# Varying an antibody interface against elongation factor P

This site on bacterial elongation factor P posed a problem of mixed chemistry. Its strands and loops placed acidic and basic side chains beside leucines and aromatic rings. An antibody Fv had to cover nonpolar surface while leaving nearby charges either paired or exposed to water.

Target sequence: MISVTELRAGIVFEEKGQIYQVLSYEHIKMGRGSANIKVKVKNLLSGATINKSFISGARVNNIDLIKKDLQFLYKDPSARASTELSRMSSGQGLAYFMDPGNFEQVSISLSKLSGHEFLKEGDNFSLSFYNNEPLSLNLPSKIKFKVLETGPSVRGNTATNVFKDAILENGIKTKVPLFIKTGDSISIDTKTGAYTEKA

Starting Fv: VH: QITLKESGPTLVKPTQTLTLTCTVSGFSLTYYYIHWIRQPPGKALEWLGVILKKGVKLYNAAFMSRLTITKDNSKNQVVLTMNNMDPVDTATYYCARSITKTTPLSYWGQGTLVTVSS VL: DIQMTQSPSSLSASVGDRVTITCKASQDVGNYLAWYQQKPGKAPKLLIYDATKRHTGVPDRFSGSGYGTDFTFTISSLQPEDIATYFCQQYRSIPWTFGQGTKLEIK

Modelled complex:
């Protein structure tokens, strides 16, 4: 348990069966009596971003997540976890990882892995767990990818359309500047999926 | 230029093992998936399986018990082995390339017809 | 397995006609759908991927539309060289599956 005045970006807390990670906070001191704490949080179970307000005397149950580095093997957008109740439409699927310490495979629902489109086969990625359940994928802000397919450079429309389609080594389909060629390495912003620079 | 070429026997007797080799040029097997697909005469294409960049293999369950896909990245070769051939396995066999499981088959080999007859 | 059902099975049309072929998936495939052209004695050629995107070098008379289970492939103005069999294919779920094909003939 900690005071809400101790909340900072990155702190994880439990409230009424939900798990929240603080994204930002504002401490408003002064006014009529007690201070007010406003936080923007991500619900790690639902993926929703919401705002919460507390008075400065409130307390929350802070929790610690276990981080594990797992090797990403591949994903299957059609596969279902054994705990799913029905065969529902898109948005479901599994990512398959291997624990490099014991070589056991772990399957994780894609719905729990915001940013899973940036996974590269064979690379290690950090995941956060609570009670042996995966909650989130911890990505760096930028990741480098090799361009495997893209169209030709076109000069005639560069003033109005400066970007073209590209397919990256992990299958991401993104827009790149016309000067990018097959075989180039590029950096991708993992928050937006956008091209940032040629690497 | 990007090419894939299937090679192997064109005639196989029932119960024998078929071995086909897909030889690739113009790209590295370390960045692409290689699939095997067949087309029986006058019928729809059937996906047999795929070998992933790191050598993981995924097979169509209908063929899994008698199908093996292997590769040698240094030789630019992907090998299909299918045991216990039957006349219903008569088809044109193709290898084809994708980047991942969620990208299309953008480049195909010319295909090789394999006839299984007694 | 996801069944891909094409309609019609065969089609005869005149040069300049608008040709439409439909493909229905037995389960939701999102946009993981491709269209191929196969001429006699040759391998399939990719025309459309991700349901709507033309592959490099494909003429703009070829187009695709749809999402989920119902997909349409269109040739806006049929040319003599378009005589072929056309297949849809889903790549959402293993095994990858193909439609039975639509044979297109001129006249």
């Amino acid at each position: 348990m900690i005071s809400v005045t101790e909340l900072r970006a990155g702190i994880v807390f439990e409230e009424k069966g939900q798990i929240y990670q603080v994204l930002s906070y504002e401490h408003i001191k002064m006014g009529r009596g007690s201070a007010n704490i406003k936080v923007k949080v991500k619900n790690l179970l639902s993926g929703a971003t919401i705002n919460k307000s507390f008075i400065s005397g409130a307390r929350v149950n802070n929790i610690d997540l276990i981080k594990k580095d797992l090797q990403f093997l591949y994903k299957d957008p059609s596969a279902r976890a054994s705990t799913e109740l029905s065969r529902m439409s898109s948005g479901q699927g599994l990512a398959y990882f291997m624990d490099p310490g014991n070589f056991e495979q772990v399957s994780i629902s894609l719905s729990k892995l915001s940013g899973h489109e940036f996974l590269k086969e064979g690379d290690n990625f950090s995941l956060s767990f609570y009670n042996n359940e995966p909650l989130s994928l911890n990505l760096p802000s930028k990741i480098k990818f090799k361009v495997l397919e893209t169209g030709p450079s076109v000069r005639g429309n560069t003033a109005t359309n400066v970007f073209k389609d590209a397919i990256l080594e992990n299958g991401i389909k993104t827009k790149v500047p016309l000067f990018i060629k097959t075989g180039d390495s590029i950096s991708i912003d993992t928050k937006t999926g956008a091209y940032t620079e040629k690497a | 230029q990007i090419t894939l070429k299937e090679s192997g026997p064109t005639l196989v007797k029932p119960t024998q093992t078929l071995t086909l080799t897909c030889t690739v040029s113009g790209f590295s097997l370390t960045y692409y998936y290689i699939h095997w697909i067949r087309q029986p005469p006058g019928k729809a294409l059937e996906w047999l399986g795929v070998i992933l960049k790191k050598g993981v293999k995924l097979y169509n369950a209908a063929f899994m018990s008698r199908l093996t896909i292997t590769k040698d990245n240094s030789k630019n070769q992907v090998v299909l082995t299918m045991n216990n051939m039957d006349p219903v396995d008569t088809a044109t066999y193709y290898c084809a390339r994708s980047i991942t499981k969620t990208t299309p088959l953008s480049y195909w080999g010319q295909g090789t017809l394999v006839t299984v007859s007694s | 397995d996801i069944q891909m059902t094409q309609s019609p099975s065969s089609l005869s049309a005149s040069v300049g006609d608008r040709v439409t072929i439909t493909c229905k998936a037995s389960q939701d495939v999102g946009n993981y759908l491709a269209w191929y052209q196969q001429k006699p004695g040759k391998a399939p050629k990719l025309l459309i991927y991700d349901a709507t995107k033309r592959h490099t070098g494909v003429p703009d008379r070829f187009s695709g539309s749809g999402y989920g289970t119902d997909f349409t492939f269109t040739i806006s103005s049929l040319q003599p060289e378009d005589i072929a069999t056309y297949f849809c294919q889903q790549y959402r779920s293993i095994p990858w599956t193909f439609g039975q094909g639509t044979k297109l003939e001129i006249k």

All structures and binding effects here were computed rather than measured, and they may be mistaken. HC and LC denote the binder's heavy and light chains, numbered sequentially instead of by an antibody convention. Each variant carried one substitution and was compared with the parent sequence, the best design up to that point.

## 1. HC K101R

HC K101, in CDR-H3, lay against target D76 and formed a salt bridge with it. In the K101R variant, the predicted interaction with the target was greatly strengthened.

Arginine kept both interactions with D76 and also reached target P77. Its broad, flat guanidinium group probably supplied extra packing without sacrificing the charge pair. Elsewhere, HC Y31 gained contact with target E169, while HC I99 lost contact with target E149, I167 and E169. K101R was carried forward.

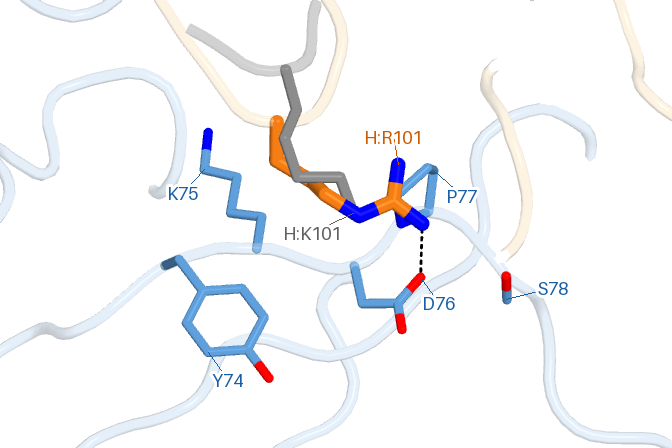
HC K101R beside target Y74 through S78, with the old side chain in gray, the new one in orange and target residues in blue. In every panel, a dashed line is a polar contact in that particular model; a bond that most other predictions lack is treated as absent in the text.

## 2. HC I99W

HC I99, also in CDR-H3, rested on target L148. With tryptophan in its place, predicted binding dropped sharply.

The variant could not be placed reliably on the target, so its contacts were unknown. A plausible reading is that the space beside L148 suited a compact aliphatic group and could not accommodate a rigid indole. Isoleucine was retained.

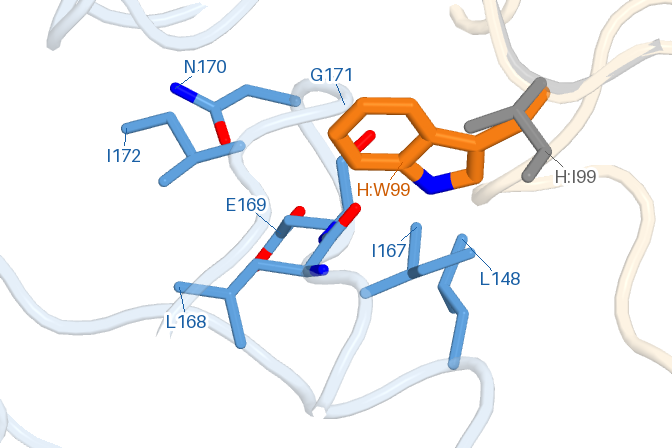
HC I99W laid onto the parent's pose, with target L148 and I167 through I172.

## 3. HC V56I

In CDR-H2, HC V56 sat against target Y74. The V56I variant was expected to bind more avidly than the parent sequence.

Isoleucine still touched Y74 and extended to target L73, so its additional carbon seems to have covered more of this nonpolar patch. A close approach between two positive residues, LC K53 and target K173, also disappeared, which may have helped. V56I joined the parent sequence.

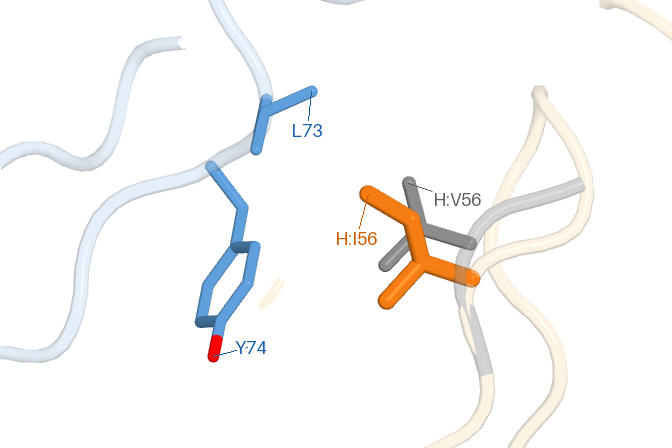
HC V56I with target L73 and Y74.

## 4. HC T100Y

HC T100, in CDR-H3, leaned against target N170. In the T100Y variant, the modelled interaction was severely weakened.

No dependable binding arrangement emerged. Tyrosine retains a hydroxyl but carries it on a much larger side chain, so crowding was a reasonable, unconfirmed explanation. The parent kept threonine.

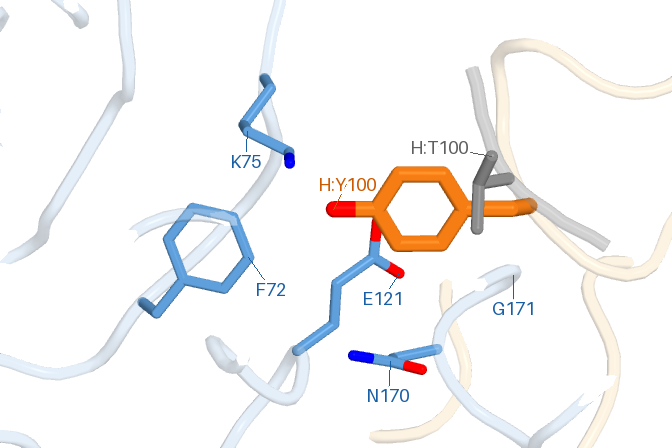
HC T100Y with target F72, K75, E121, N170 and G171.

## 5. HC K53A

HC K53, in CDR-H2, made a hydrogen bond to the backbone of target E169. When it was shortened to alanine, computed binding fell steeply.

The resulting complex was too uncertain to interpret. Alanine's methyl group cannot donate a hydrogen bond, and the substitution also removed a positive charge near acidic target residues. Either loss could have mattered, and lysine stayed.

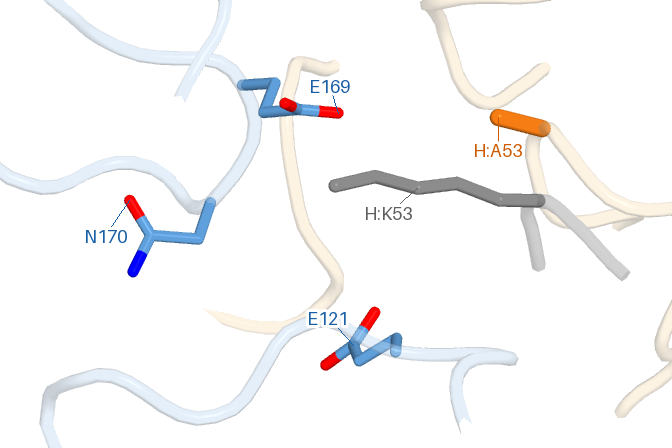
HC K53A with target E121, E169 and N170.

## 6. HC K54L

The neighboring lysine, HC K54, touched target G122 without forming a salt bridge. The K54L variant was predicted to bind more tightly than the parent sequence.

Leucine maintained the G122 contact and added target L73, while LC R92 lost its packing against target P77. The lysine had apparently served mainly as a hydrocarbon surface, a role leucine could fill without drawing a charge away from water. K54L was carried forward.

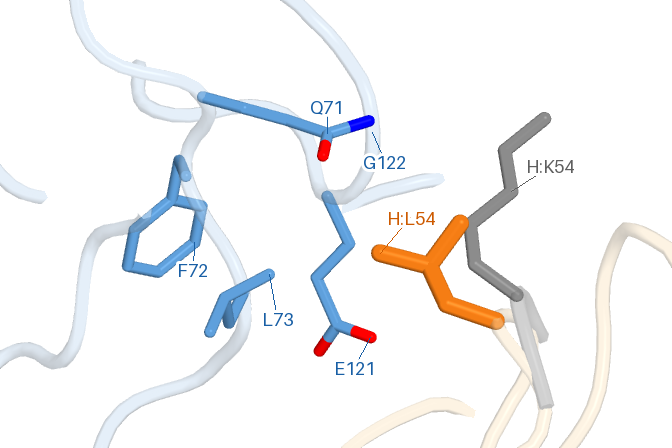
HC K54L with target Q71, F72, L73, E121 and G122.

## 7. HC T100N

This substitution returned to HC T100 and its contact with target N170. In the T100N variant, the predicted interaction was preserved.

Asparagine replaced the packing contact with a hydrogen bond to the N170 backbone. LC R92 also gained packing against target S78 and a hydrogen bond to the backbone of target S89. New hydrogen bonds often merely replace those made with water, which may explain the even result. The position seemed to accept small polar residues, and threonine remained.

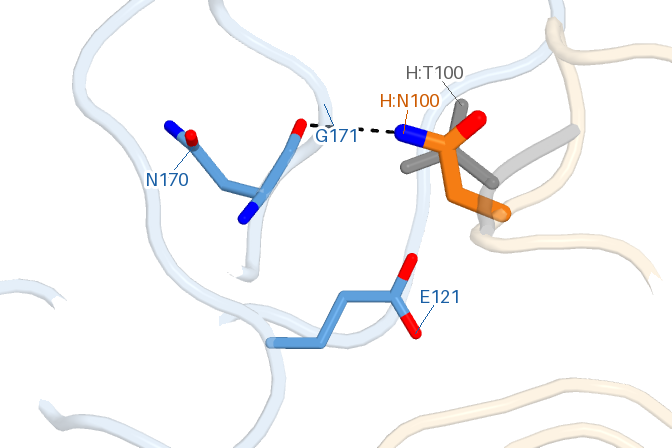
HC T100N with target E121, N170 and G171.

## 8. LC R92I

LC R92, in CDR-L3, made a backbone hydrogen bond to target S78 and lay near the like charge of target R80. With isoleucine substituted, modelled binding stayed level.

The backbone bond survived, the charge pairing with R80 vanished, and isoleucine met target P77. These changes looked favorable, so the contacts did not explain the lack of gain. Water may already have screened the repulsion. The substitution was not kept.

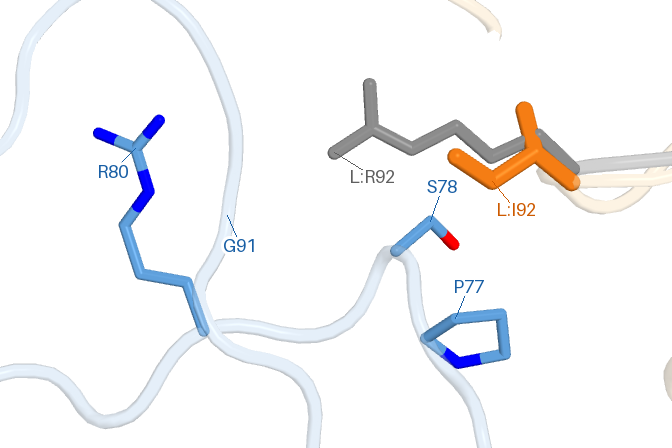
LC R92I with target P77, S78, R80 and G91.

## 9. HC R101M

HC R101 formed a salt bridge with target D76 and covered both D76 and P77. The R101M variant was expected to bind less avidly than the parent sequence.

Methionine only grazed target K75 and P77, and LC Y32 lost its own contact with P77. HC I99 regained target E149, I167 and E169, evidently without making up the difference. A long but neutral side chain appeared to be a poor replacement for one that paired with the aspartate. Arginine was retained.

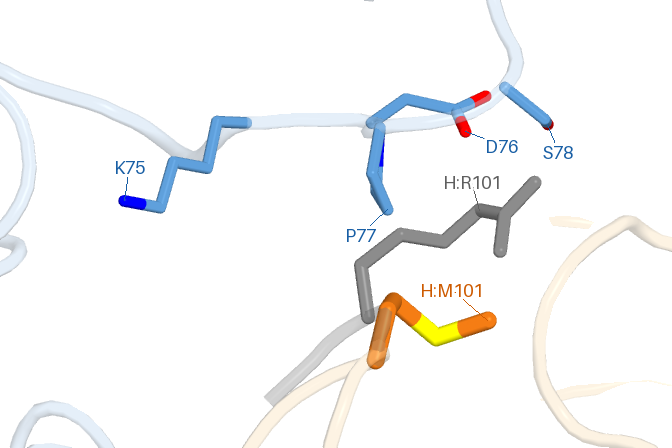
HC R101M with target K75, D76, P77 and S78.

## 10. LC S93N

LC S93, in CDR-L3, made only glancing contact with target S78. In the S93N variant, the computed interaction was essentially unchanged.

Asparagine settled more fully against S78, but a little extra contact between polar loop residues probably offered little energy. Serine stayed in the parent.

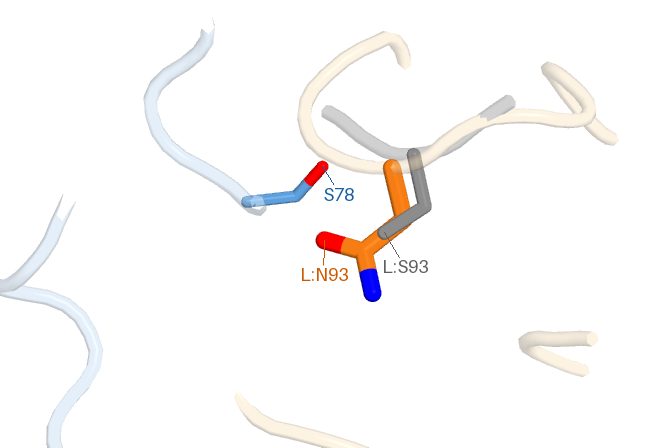
LC S93N with target S78.

## 11. HC R97Y

HC R97, at the base of CDR-H3, formed a salt bridge with target E149. Given tyrosine at this position, predicted binding held steady.

Tyrosine made a hydrogen bond to E149, and HC R101 gained contact with target Y74. A neutral donor seemed an adequate partner for this glutamate, although the added packing may have offset some loss. R97Y was not carried forward.

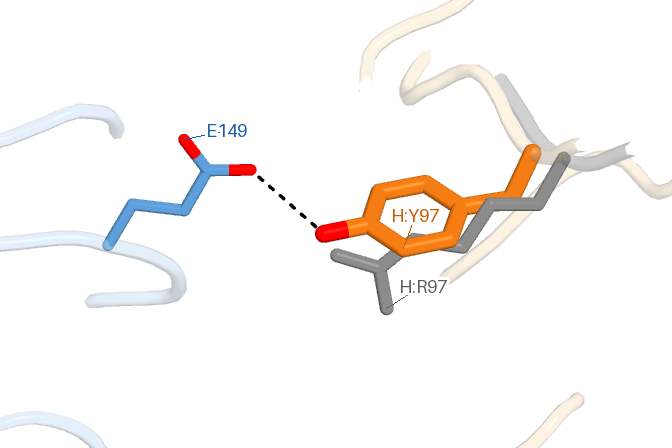
HC R97Y with target E149.

## 12. HC R101Y

Tyrosine next replaced HC R101, which paired with target D76 and lay against P77. This variant was predicted to bind less tightly than the parent sequence.

Tyrosine contacted target K75, D76 and P77 and hydrogen-bonded to the backbones of K75 and D76. HC I99 regained target E149 and I167, and LC D50 formed a salt bridge with target K173, while LC Y32 lost P77. As with methionine, the new contacts apparently could not replace a positive charge at D76. The parent kept arginine.

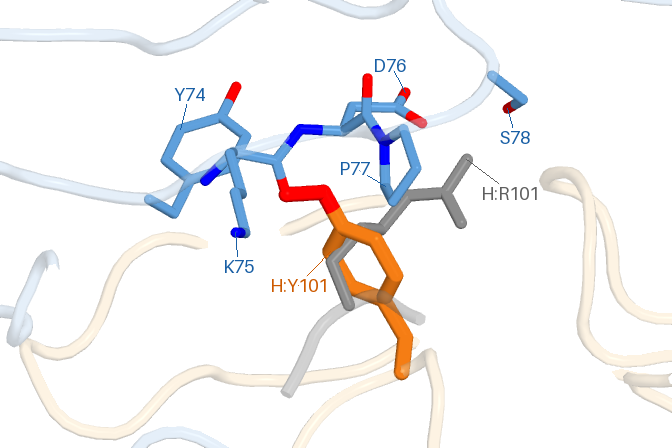
HC R101Y with target Y74 through S78.

## 13. LC Y32M

LC Y32, in CDR-L1, rested against target P77. In the Y32M variant, the modelled interaction was maintained.

Methionine covered the same proline, and LC R92 gained a hydrogen bond to the P77 backbone. This contact seemed to be served equally by an aromatic ring or a flexible nonpolar chain. Tyrosine remained.

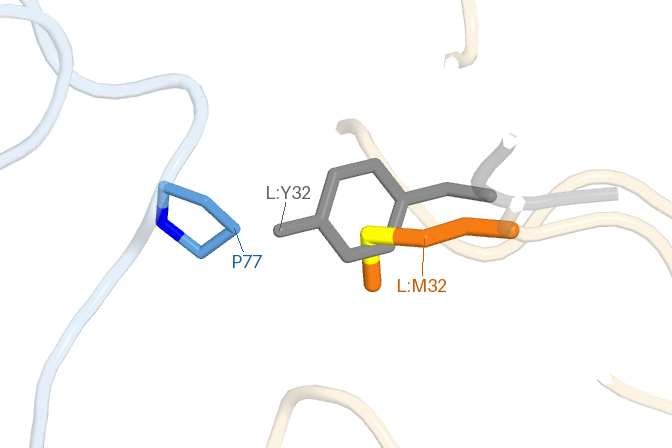
LC Y32M with target P77.

## 14. HC Y107I

HC Y107, at the end of CDR-H3, just brushed target E149. With isoleucine there, computed binding remained about the same.

Isoleucine made no consistent contact with the target, suggesting that the tyrosine's marginal contact had contributed little. The parent was unchanged.

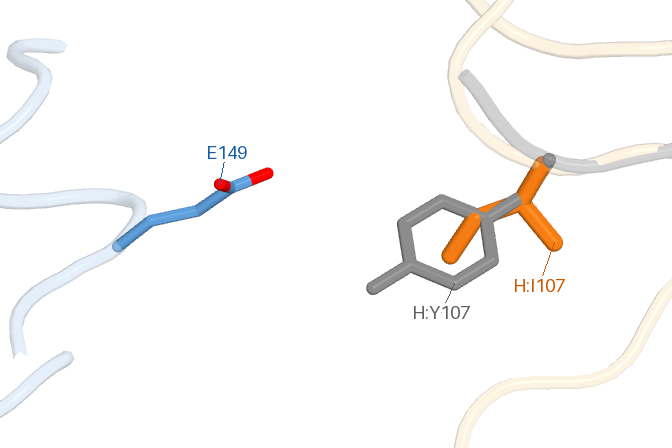
HC Y107I with target E149.

## 15. HC I99D

Aspartate replaced HC I99, the residue resting on target L148. The I99D variant was expected to bind far less avidly than the parent sequence.

The prediction gave no trustworthy placement. Aspartate probably removed hydrophobic packing while bringing a negative charge near target E149 and E169. Together with the tryptophan result, this suggested that both size and nonpolar character mattered here. Isoleucine stayed.

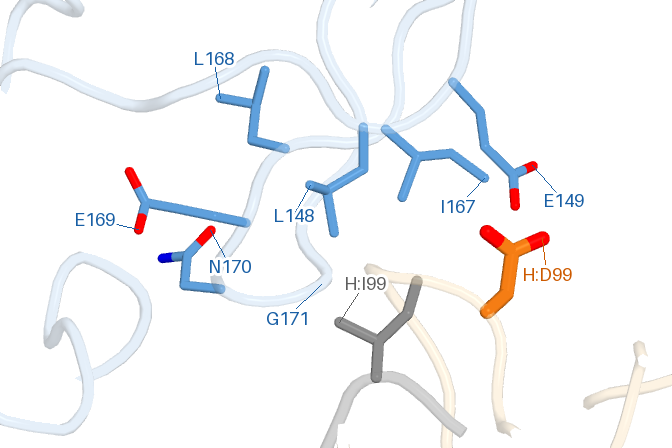
HC I99D laid onto the parent's pose, with target L148, E149 and I167 through G171.

## 16. HC Y107H

HC Y107, with its faint contact to target E149, was changed to histidine. Predicted binding stayed level.

Like isoleucine, histidine had no lasting contact with the target. Similar results from such different side chains implied a peripheral position, and the substitution was not adopted.

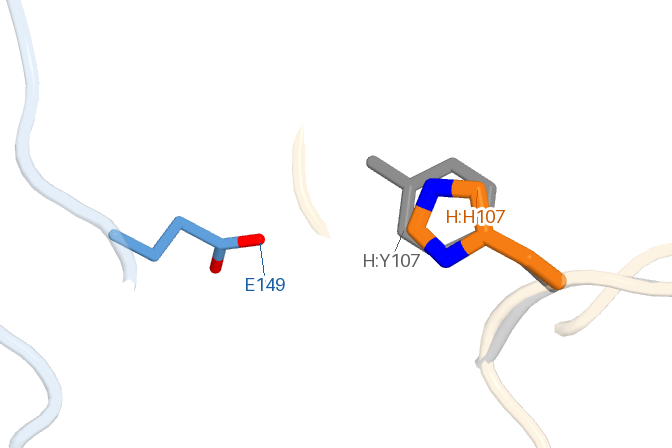
HC Y107H with target E149.

## The resulting design

The best design overall combined HC K101R, V56I and K54L. It was predicted to bind far better than the starting Fv, and its interface was modelled with confidence.

Final Fv: VH: QITLKESGPTLVKPTQTLTLTCTVSGFSLTYYYIHWIRQPPGKALEWLGVILKLGIKLYNAAFMSRLTITKDNSKNQVVLTMNNMDPVDTATYYCARSITRTTPLSYWGQGTLVTVSS VL: DIQMTQSPSSLSASVGDRVTITCKASQDVGNYLAWYQQKPGKAPKLLIYDATKRHTGVPDRFSGSGYGTDFTFTISSLQPEDIATYFCQQYRSIPWTFGQGTKLEIK

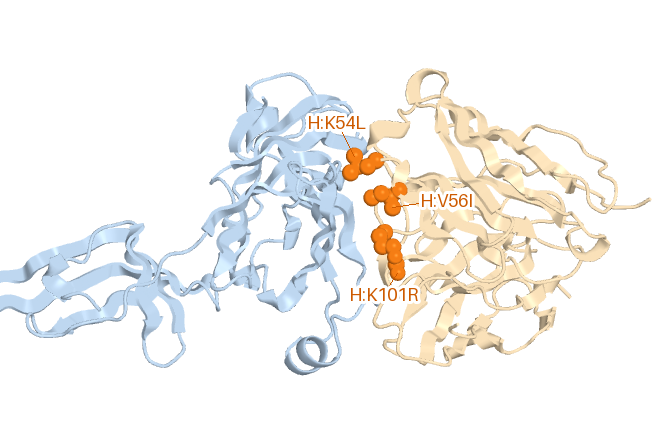
The whole final complex, with the target in pale blue, the binder in pale orange and the side chains that differ from the start as orange spheres.

## What this target wanted from a binder

The predictions favored an interface carried mainly by the heavy chain. At HC 101 they preferred arginine, which paired with target D76 while covering P77. They also favored isoleucine at HC 99 against target L148, lysine at HC 53 bonded to the target E169 backbone, and a small polar residue at HC 100 beside target N170. Around target L73, Y74 and G122, the preference was for branched aliphatic side chains: leucine at HC 54 and isoleucine at HC 56.

HC Y31, Y32 and Y33 together contacted target K146, L148, E169 and E121, but were never varied. HC 97 accepted either a charged or a neutral hydrogen-bond donor for target E149. HC 107 and LC 32, 92 and 93 tolerated the substitutions tried without clear gain.

The changes to avoid, according to the predictions, were bulky aromatics at HC 99 or 100, an acid at HC 99, truncation of HC K53, and neutral replacements for HC R101, even when they brought additional contacts.